# Reading a minibinder interface, one mutation at a time

The target, ATPase family AAA domain-containing protein 2-like from Anas platyrhynchos (possibly a single domain of it): MLEEEEEDTLRELRIFLRDVTHRLATDRRFREFAKPVDPQKVPDYATRIKEPMDLSTVLTQIDSRQYLTAGDYLKDIDLICNNALEYYPDQRSTSEDVLFSPSLKKSVKRIDG

The starting design, a 93-residue minibinder: MKLTKEEFIEEMKEKFEEFKEEAEDIKEKARNNSNPREVIREVFRLAKKLLKMALRMIPRTDDDDAKEEFRELSQDFLIFLLILYLYYAFFRR

Modelled complex:
């Protein structure tokens, strides 16, 4: 009984995270994180970044049942971002308009209606 | 014990209203706060809370349409939080 509910919970987590991660990997704003850094194009990357991570690897990890909690998933998302900040510390900024897209506000607003 | 469709939708509205309030608090801190690491930590805390809430809520109904709508709204909100996290991680740190 408890083991079945734990498996159902983990299955829901995988479904939820797979959909979110796929949407992130296809979003233009996350394009740079969609695949591993090519060692032929950036050969010193592995000497500076100890634990590479990218969204395609996250999708593989989801399918391999490697994430048991929300925290496990978010830790790898955080790793993707921190690696980029460490290797490319001065990223060119995007305007706040991209981050506060009206379409996201519309989705949250549907809860009221 | 399963919720009726109407009970589920009502609880869904209450939960998302709570998350909207917390997100607005984080946005206000972001406007007024020069410490982006604190904002980043708060965004991740809210993302964890959202995922935990979604996992608890989905099995509380057998109504497939209500379940799917809740899942979609939760995913949209999580993506919004992750985009907000990206902004503070890369552009405001």
């Amino acid at each position: 009984m408890l083991e079945e509910e734990e498996e159902d919970t983990l299955r829901e987590l995988r479904i939820f995270l797979r959909d979110v991660t796929h949407r992130l990997a296809t979003d233009r704003r996350f394009r740079e994180f969609a695949k591993p850094v090519d060692p032929q194009k950036v050969p010193d990357y592995a000497t500076r970044i100890k634990e590479p991570m990218d969204l395609s690897t996250v999708l593989t990890q989801i399918d391999s049942r490697q994430y048991l909690t929300a925290g496990d998933y978010l830790k790898d998302i955080d790793l993707i971002c921190n690696n980029a900040l460490e290797y490319y510390p001065d990223q060119r900024s995007t305007s706040e308009d991209v981050l506060f897209s009206p379409s996201l506000k519309k989705s949250v607003k549907r809860i009221d209606g | 014990m399963k919720l009726t469709k109407e009970e589920f939708i009502e609880e869904m509205k209450e939960k998302f209203e709570e998350f909207k309030e917390e997100a607005e608090d984080i946005k206000e801190k972001a406007r007024n706060n020069s410490n982006p690491r604190e904002v980043i930590r708060e965004v991740f805390r809210l993302a964890k809370k959202l995922l935990k809430m979604a996992l608890r809520m989905i099995p509380r109904t057998d109504d497939d349409d209500a379940k799917e709508e809740f899942r979609e709204l939760s995913q949209d909100f999580l993506i919004f939080l992750l985009i907000l996290y990206l902004y503070y991680a890369f552009f405001r740190r």

The site was mostly helical. The binder's second helix lay against target L13, F16, A70 and L74. Its third helix ran past target V20, R23 and L24 toward F30, F33 and C81, and its first helix touched target F100, V108 and I111.

All structures and outcomes here came from computational prediction, and none was measured in an assay. Each mutant was compared with the baseline, the best design up to that point.

## 1. Binder position 54

When A to P at position 54 was modeled, the complex was greatly destabilized. The alanine, in the second helix, had rested on target F16, whereas the mutant had no reliable pose. Proline lacks the amide hydrogen needed for helical hydrogen bonding, so it probably disrupted the helix.

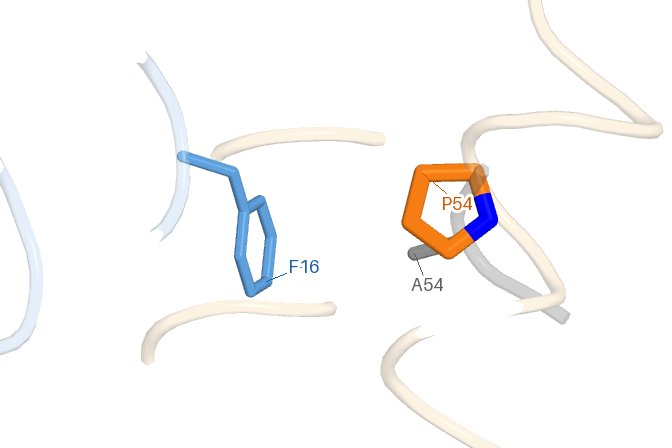
A to P at binder position 54 beside target F16, with the old side chain gray, the new one orange and the target blue. The close-ups each come from a single predicted structure, whose polar contacts are dashed; a bond that most other predictions lack is treated as absent in the text.

## 2. Binder position 47

With A to I at position 47, engagement with the target was predicted to be impaired. Both side chains touched target L74 from the second helix, and binder F91 lost touch with target S93. The branched isoleucine found no new partner and may have crowded a spot sized for alanine.

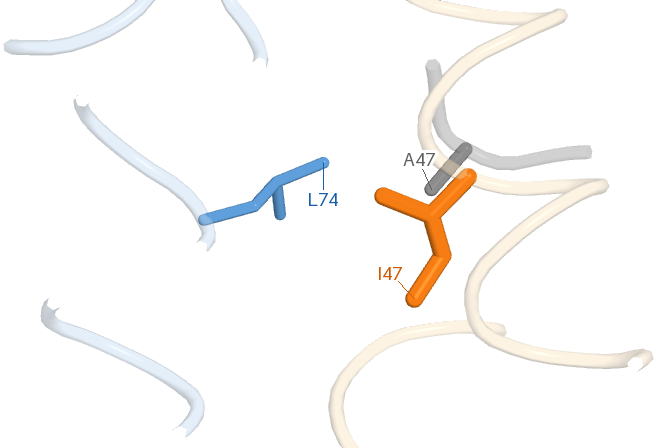
A to I at binder position 47, with target L74.

## 3. Binder position 80

The mutant with F to M at position 80 was expected to bind about as well as the baseline. The ring, on the third helix, had leaned on target L104, while methionine made no consistent contact. That ring contact apparently contributed little.

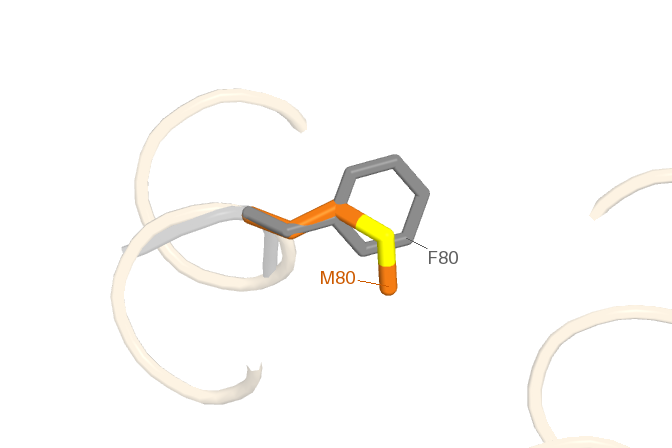
F to M at binder position 80, with the old binder overlaid on the new pose and no target residue near enough to draw.

## 4. Binder position 91

Consider F to L at position 91. It left predicted binding essentially unchanged. Near the end of the third helix, phenylalanine had met target R92 and S93. Leucine only grazed S93, while binder L84 picked up target L99. This polar edge did not seem to need a ring.

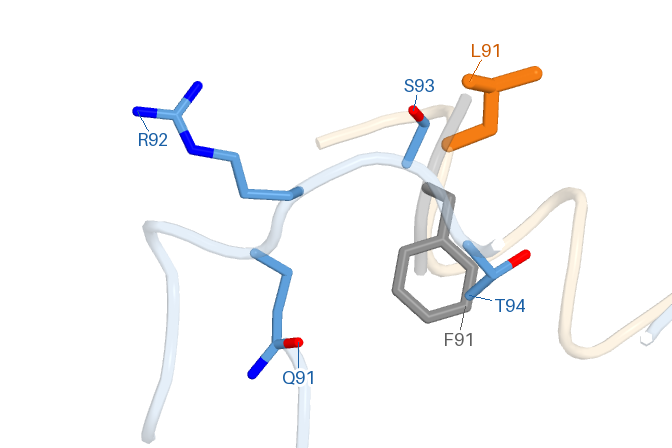
F to L at binder position 91, with target Q91, R92, S93 and T94.

## 5. Binder position 58

I to Y at position 58 made the binder less potent in the prediction. Tyrosine lay against target E12, as isoleucine had, but binder A54 lost target F16. The larger ring may have nudged the second helix away from the target.

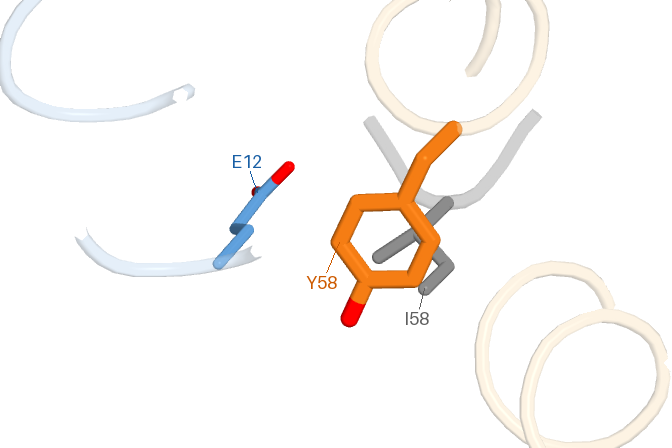
I to Y at binder position 58, with target E12.

## 6. Binder position 87

Modeling Y to V at position 87 destabilized the complex. Tyrosine had reached from the third helix to target E96 and L99, whereas valine touched V98 instead. Binder K20 also lost its salt bridge to target D112. Valine was probably too short to replace the ring.

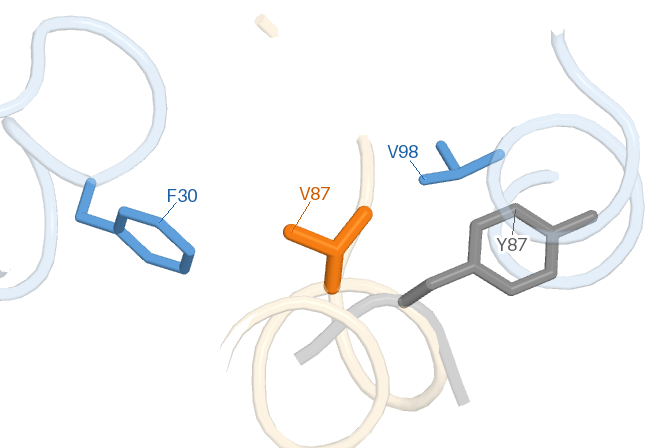
Y to V at binder position 87, with target F30 and V98 and the old binder overlaid on the new pose.

## 7. Binder position 86

Once the binder took on L to F at position 86, its predicted engagement was greatly enhanced. Leucine, on the third helix, had sat among target F30, F33 and C81. Phenylalanine kept those partners and also reached target I77. The larger ring probably filled this hydrophobic pocket more completely, with aromatic neighbors to pack against. This mutant became the baseline.

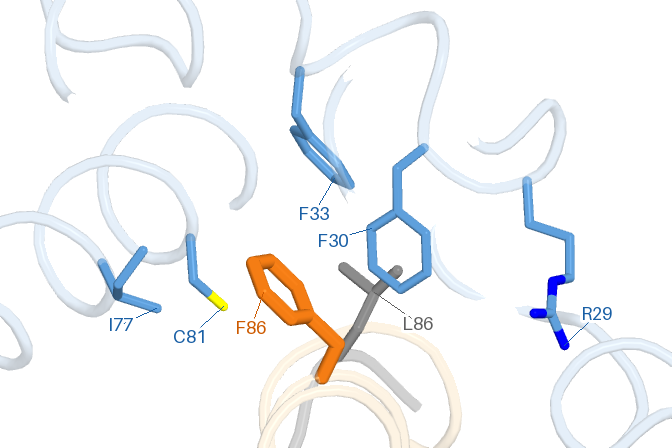
L to F at binder position 86, with target R29, F30, F33, I77 and C81.

## 8. Binder position 59

The mutant with P to A at position 59 was predicted to bind much as the baseline did. Neither residue held a lasting contact with the target from this spot in the second helix. Contacts elsewhere came and went with no net benefit, and proline stayed.

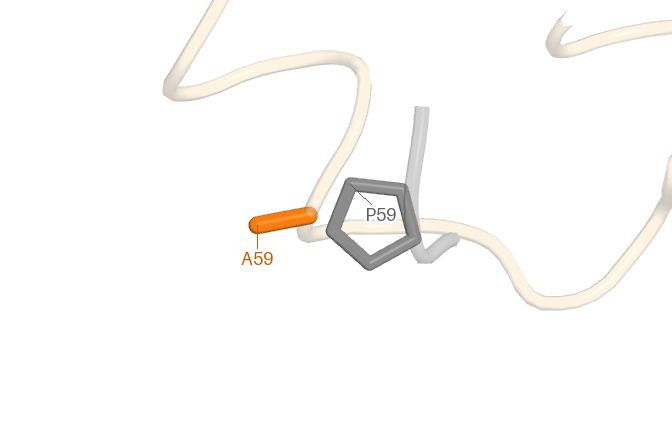
P to A at binder position 59, with no target residue near enough to draw.

## 9. Binder position 79

Take I to T at position 79. It helped predicted binding. Isoleucine, on the third helix, had touched target V20, R23 and L104, and threonine kept only R23. Meanwhile, binder A54, L55 and I58 all gained contact with target F16. A smaller, polar residue may have suited the neighboring arginine and let the binder settle differently. The mutation joined F86 in the baseline.

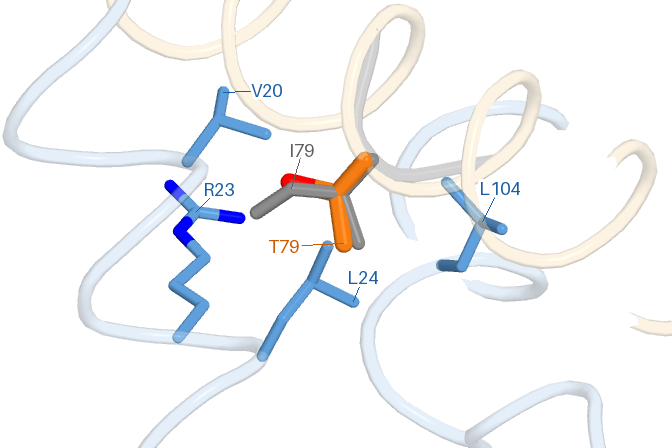
I to T at binder position 79, with target V20, R23, L24 and L104.

## 10. Binder position 76

D to E at position 76 left the binder about equally potent in the model. Aspartate, on the third helix, had formed salt bridges with target R23 and R110 and touched S107. Glutamate kept R110 and S107, so the bridge to R23 seemed dispensable in this mutant. The baseline retained aspartate.

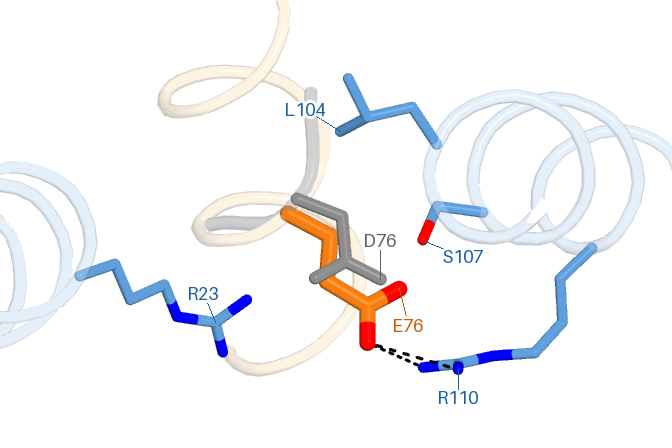
D to E at binder position 76, with target R23, L104, S107 and R110.

## 11. Binder position 55

When L to Y at position 55 was modeled, the complex became less stable. Leucine had nestled against target E12, L13 and F16. Tyrosine kept L13 but turned toward target T9 and L10 and hydrogen-bonded to E6. Its second-helix neighbor A54 also lost target F16. The new hydrogen bond apparently did not repay the lost packing.

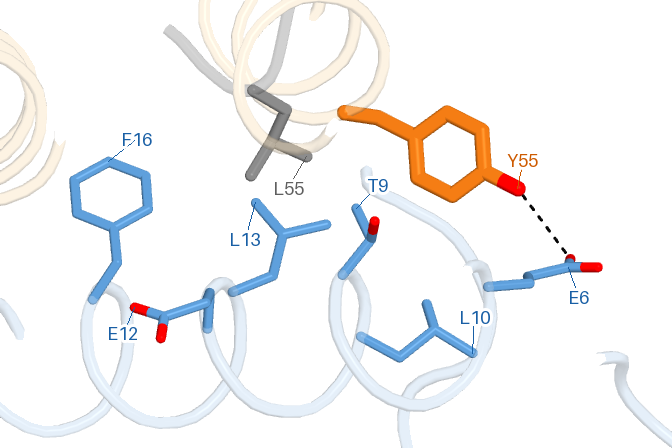
L to Y at binder position 55, with target E6, T9, L10, E12, L13 and F16.

## 12. Binder position 76

With D to P at position 76, engagement was expected to be severely impaired. Proline gave up the salt bridges to target R23 and R110 and merely brushed R23. The pose shifted, and binder F16 and K20 lost target I111 and D112, respectively. Since glutamate had been tolerated, lost charge, a distorted helix or both could have been responsible.

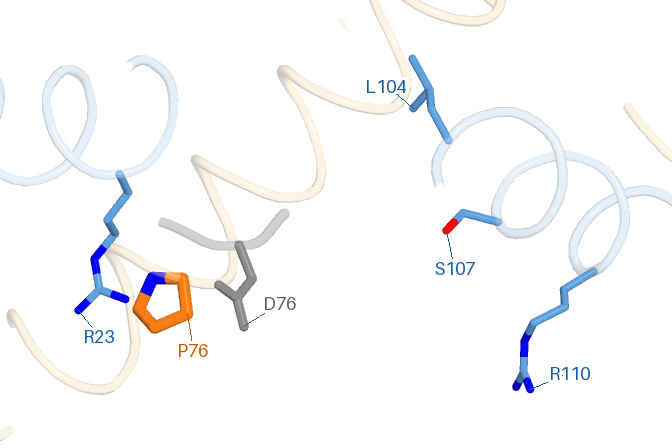
D to P at binder position 76, with target R23, L104, S107 and R110.

## 13. Binder position 77

The mutant with F to V at position 77 was predicted to bind far less avidly than the baseline. Neither side chain touched the target consistently, so direct contacts did not explain this. The pose moved, and the first helix again lost target I111 and D112. The ring may have braced the binder's own fold from the third helix.

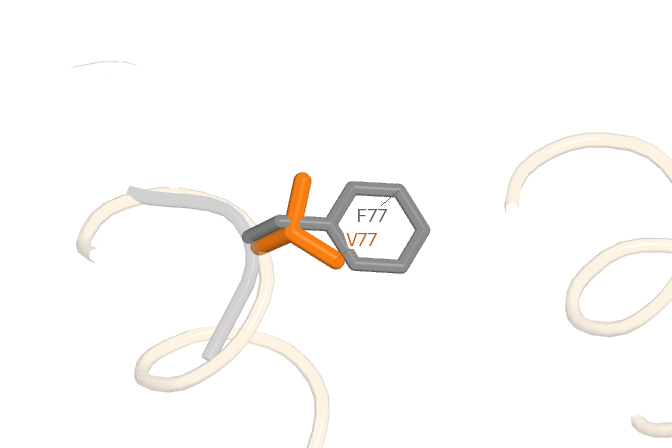
F to V at binder position 77, with the old binder overlaid on the new pose and no target residue near enough to draw.

## 14. Binder position 78

Consider L to R at position 78. It badly hurt predicted binding. Leucine had packed from the third helix onto target V20, and with arginine no dependable pose emerged. Burying a charge in this nonpolar patch was probably too costly.

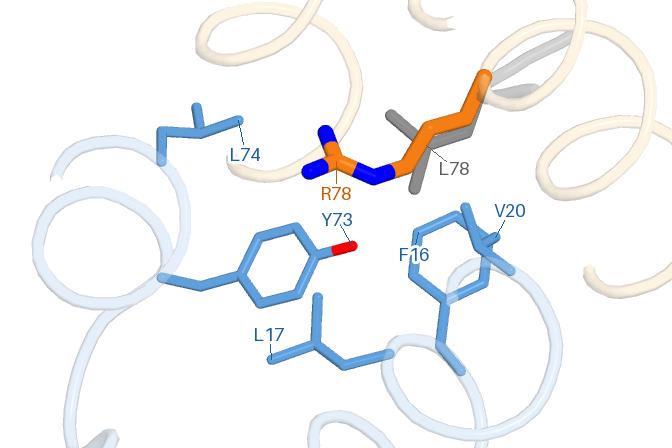
L to R at binder position 78, with target F16, L17, V20, Y73 and L74.

## 15. Binder position 89

A to G at position 89 rendered the binder far less potent in the prediction. Alanine had only skimmed target C81, L85 and Q91, and glycine still skimmed C81 and L85. So small a local change hardly explained the result. Flexible glycine may have loosened the third helix, where binder L82 lost target V20 and binder I83 lost target F100.

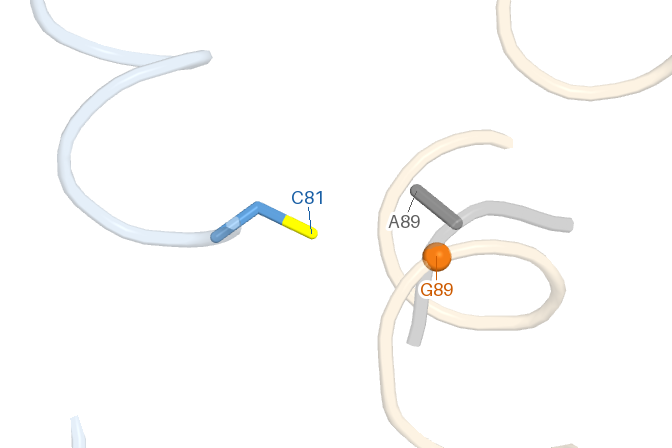
A to G at binder position 89, with target C81.

## 16. Binder position 79

Modeling T to K at position 79 strongly destabilized the complex. Lysine kept threonine's contact with target R23 and added target L24 and a salt bridge to D27, but it also brought its positive charge near target R29. Repulsion or crowding probably outweighed the bridge. Of isoleucine, threonine and lysine, the smallest had fared best here.

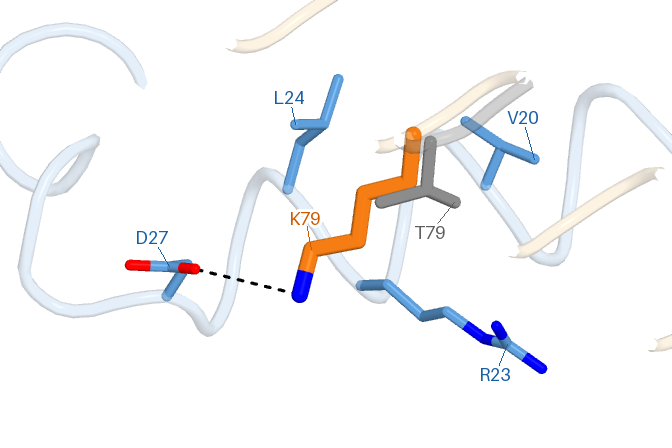
T to K at binder position 79, with target V20, R23, L24 and D27.

## 17. Binder position 78

With L to F at position 78, predicted engagement was enhanced. Phenylalanine kept leucine's contact with target V20 and extended to target F16 and Y73, although binder A54, L55 and I58 let go of F16. The patch that had rejected arginine seemed to have room for more bulk, provided it was nonpolar. This mutation entered the baseline alongside T79 and F86.

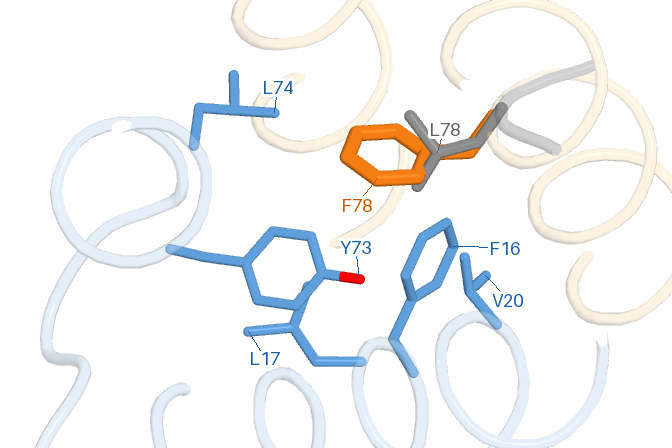
L to F at binder position 78, with target F16, L17, V20, Y73 and L74.

## 18. Binder position 48

The mutant with K to F at position 48 was expected to bind much less avidly than the baseline. Lysine, on the second helix, had lain against target L74. Phenylalanine added target A70, but binder L55, L82 and F91 lost target T9, Y73 and L99, respectively. A rigid ring may have fitted less easily than a flexible chain and disturbed distant packing.

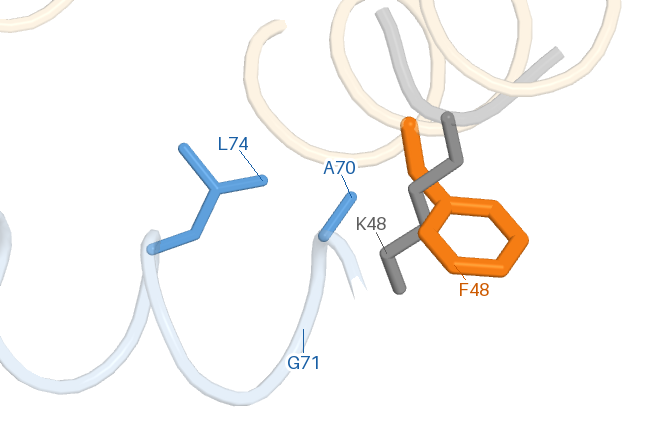
K to F at binder position 48, with target A70, G71 and L74.

## 19. Binder position 82

Take L to Q at position 82. It hurt predicted binding. Leucine, on the third helix, had spanned target L24 and Y73, and glutamine held only L24. A polar amide was probably a poor match for these hydrophobic neighbors.

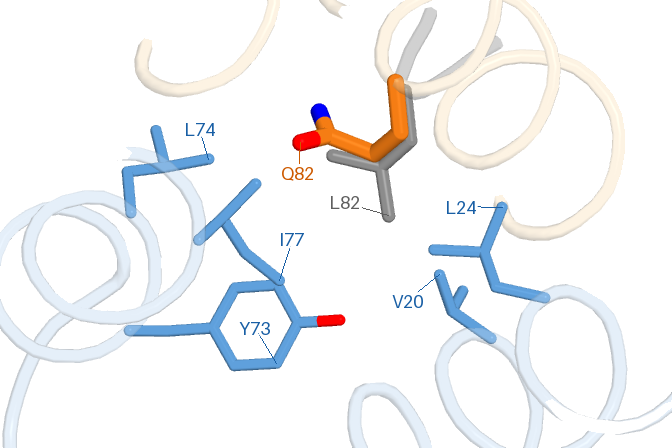
L to Q at binder position 82, with target V20, L24, Y73, L74 and I77.

## What the predictions favor for this target

The best design carried L to F at position 78, I to T at position 79 and L to F at position 86. It had a confidently modeled interface and was predicted to bind far better than the starting design.

Its sequence: MKLTKEEFIEEMKEKFEEFKEEAEDIKEKARNNSNPREVIREVFRLAKKLLKMALRMIPRTDDDDAKEEFRELSQDFFTFLLILYFYYAFFRR

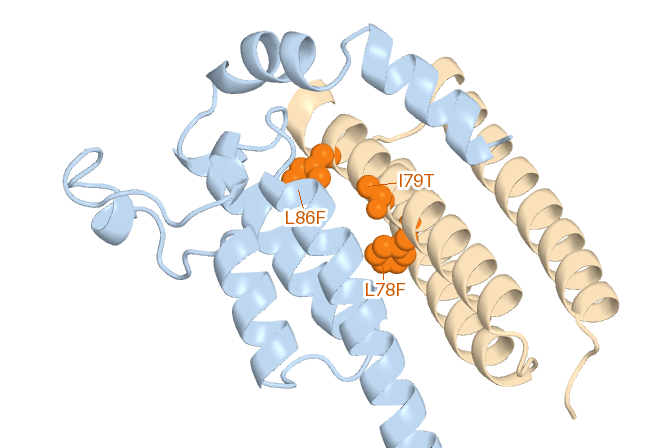
The whole final complex, with the target pale blue, the binder pale orange and the side chains that differ from the start as orange spheres.

The predictions favored a hydrophobic face on the binder's third helix. Binder F86 occupied the pocket of target F30, F33, I77 and C81, and binder F78 covered target F16, V20 and Y73. Leucine suited binder position 82, against target L24 and Y73, and tyrosine was preferred to valine at 87. Binder Y85 and F90 also made broad contacts but were never varied.

Near target R23, the models favored a small, uncharged threonine at binder position 79 and accepted either acidic residue at 76. Binder positions 59, 80 and 91 tolerated the substitutions tried.

The predictions argued against extra bulk along the second helix, at binder positions 47, 48, 55 and 58, and against positive charge at 78 or 79. They also disfavored changes likely to weaken the binder's own structure: proline at 54 or 76, glycine at 89 and valine in place of the ring at 77. In these models, larger side chains paid off where the third helix faced the target's hydrophobic, aromatic-lined pockets.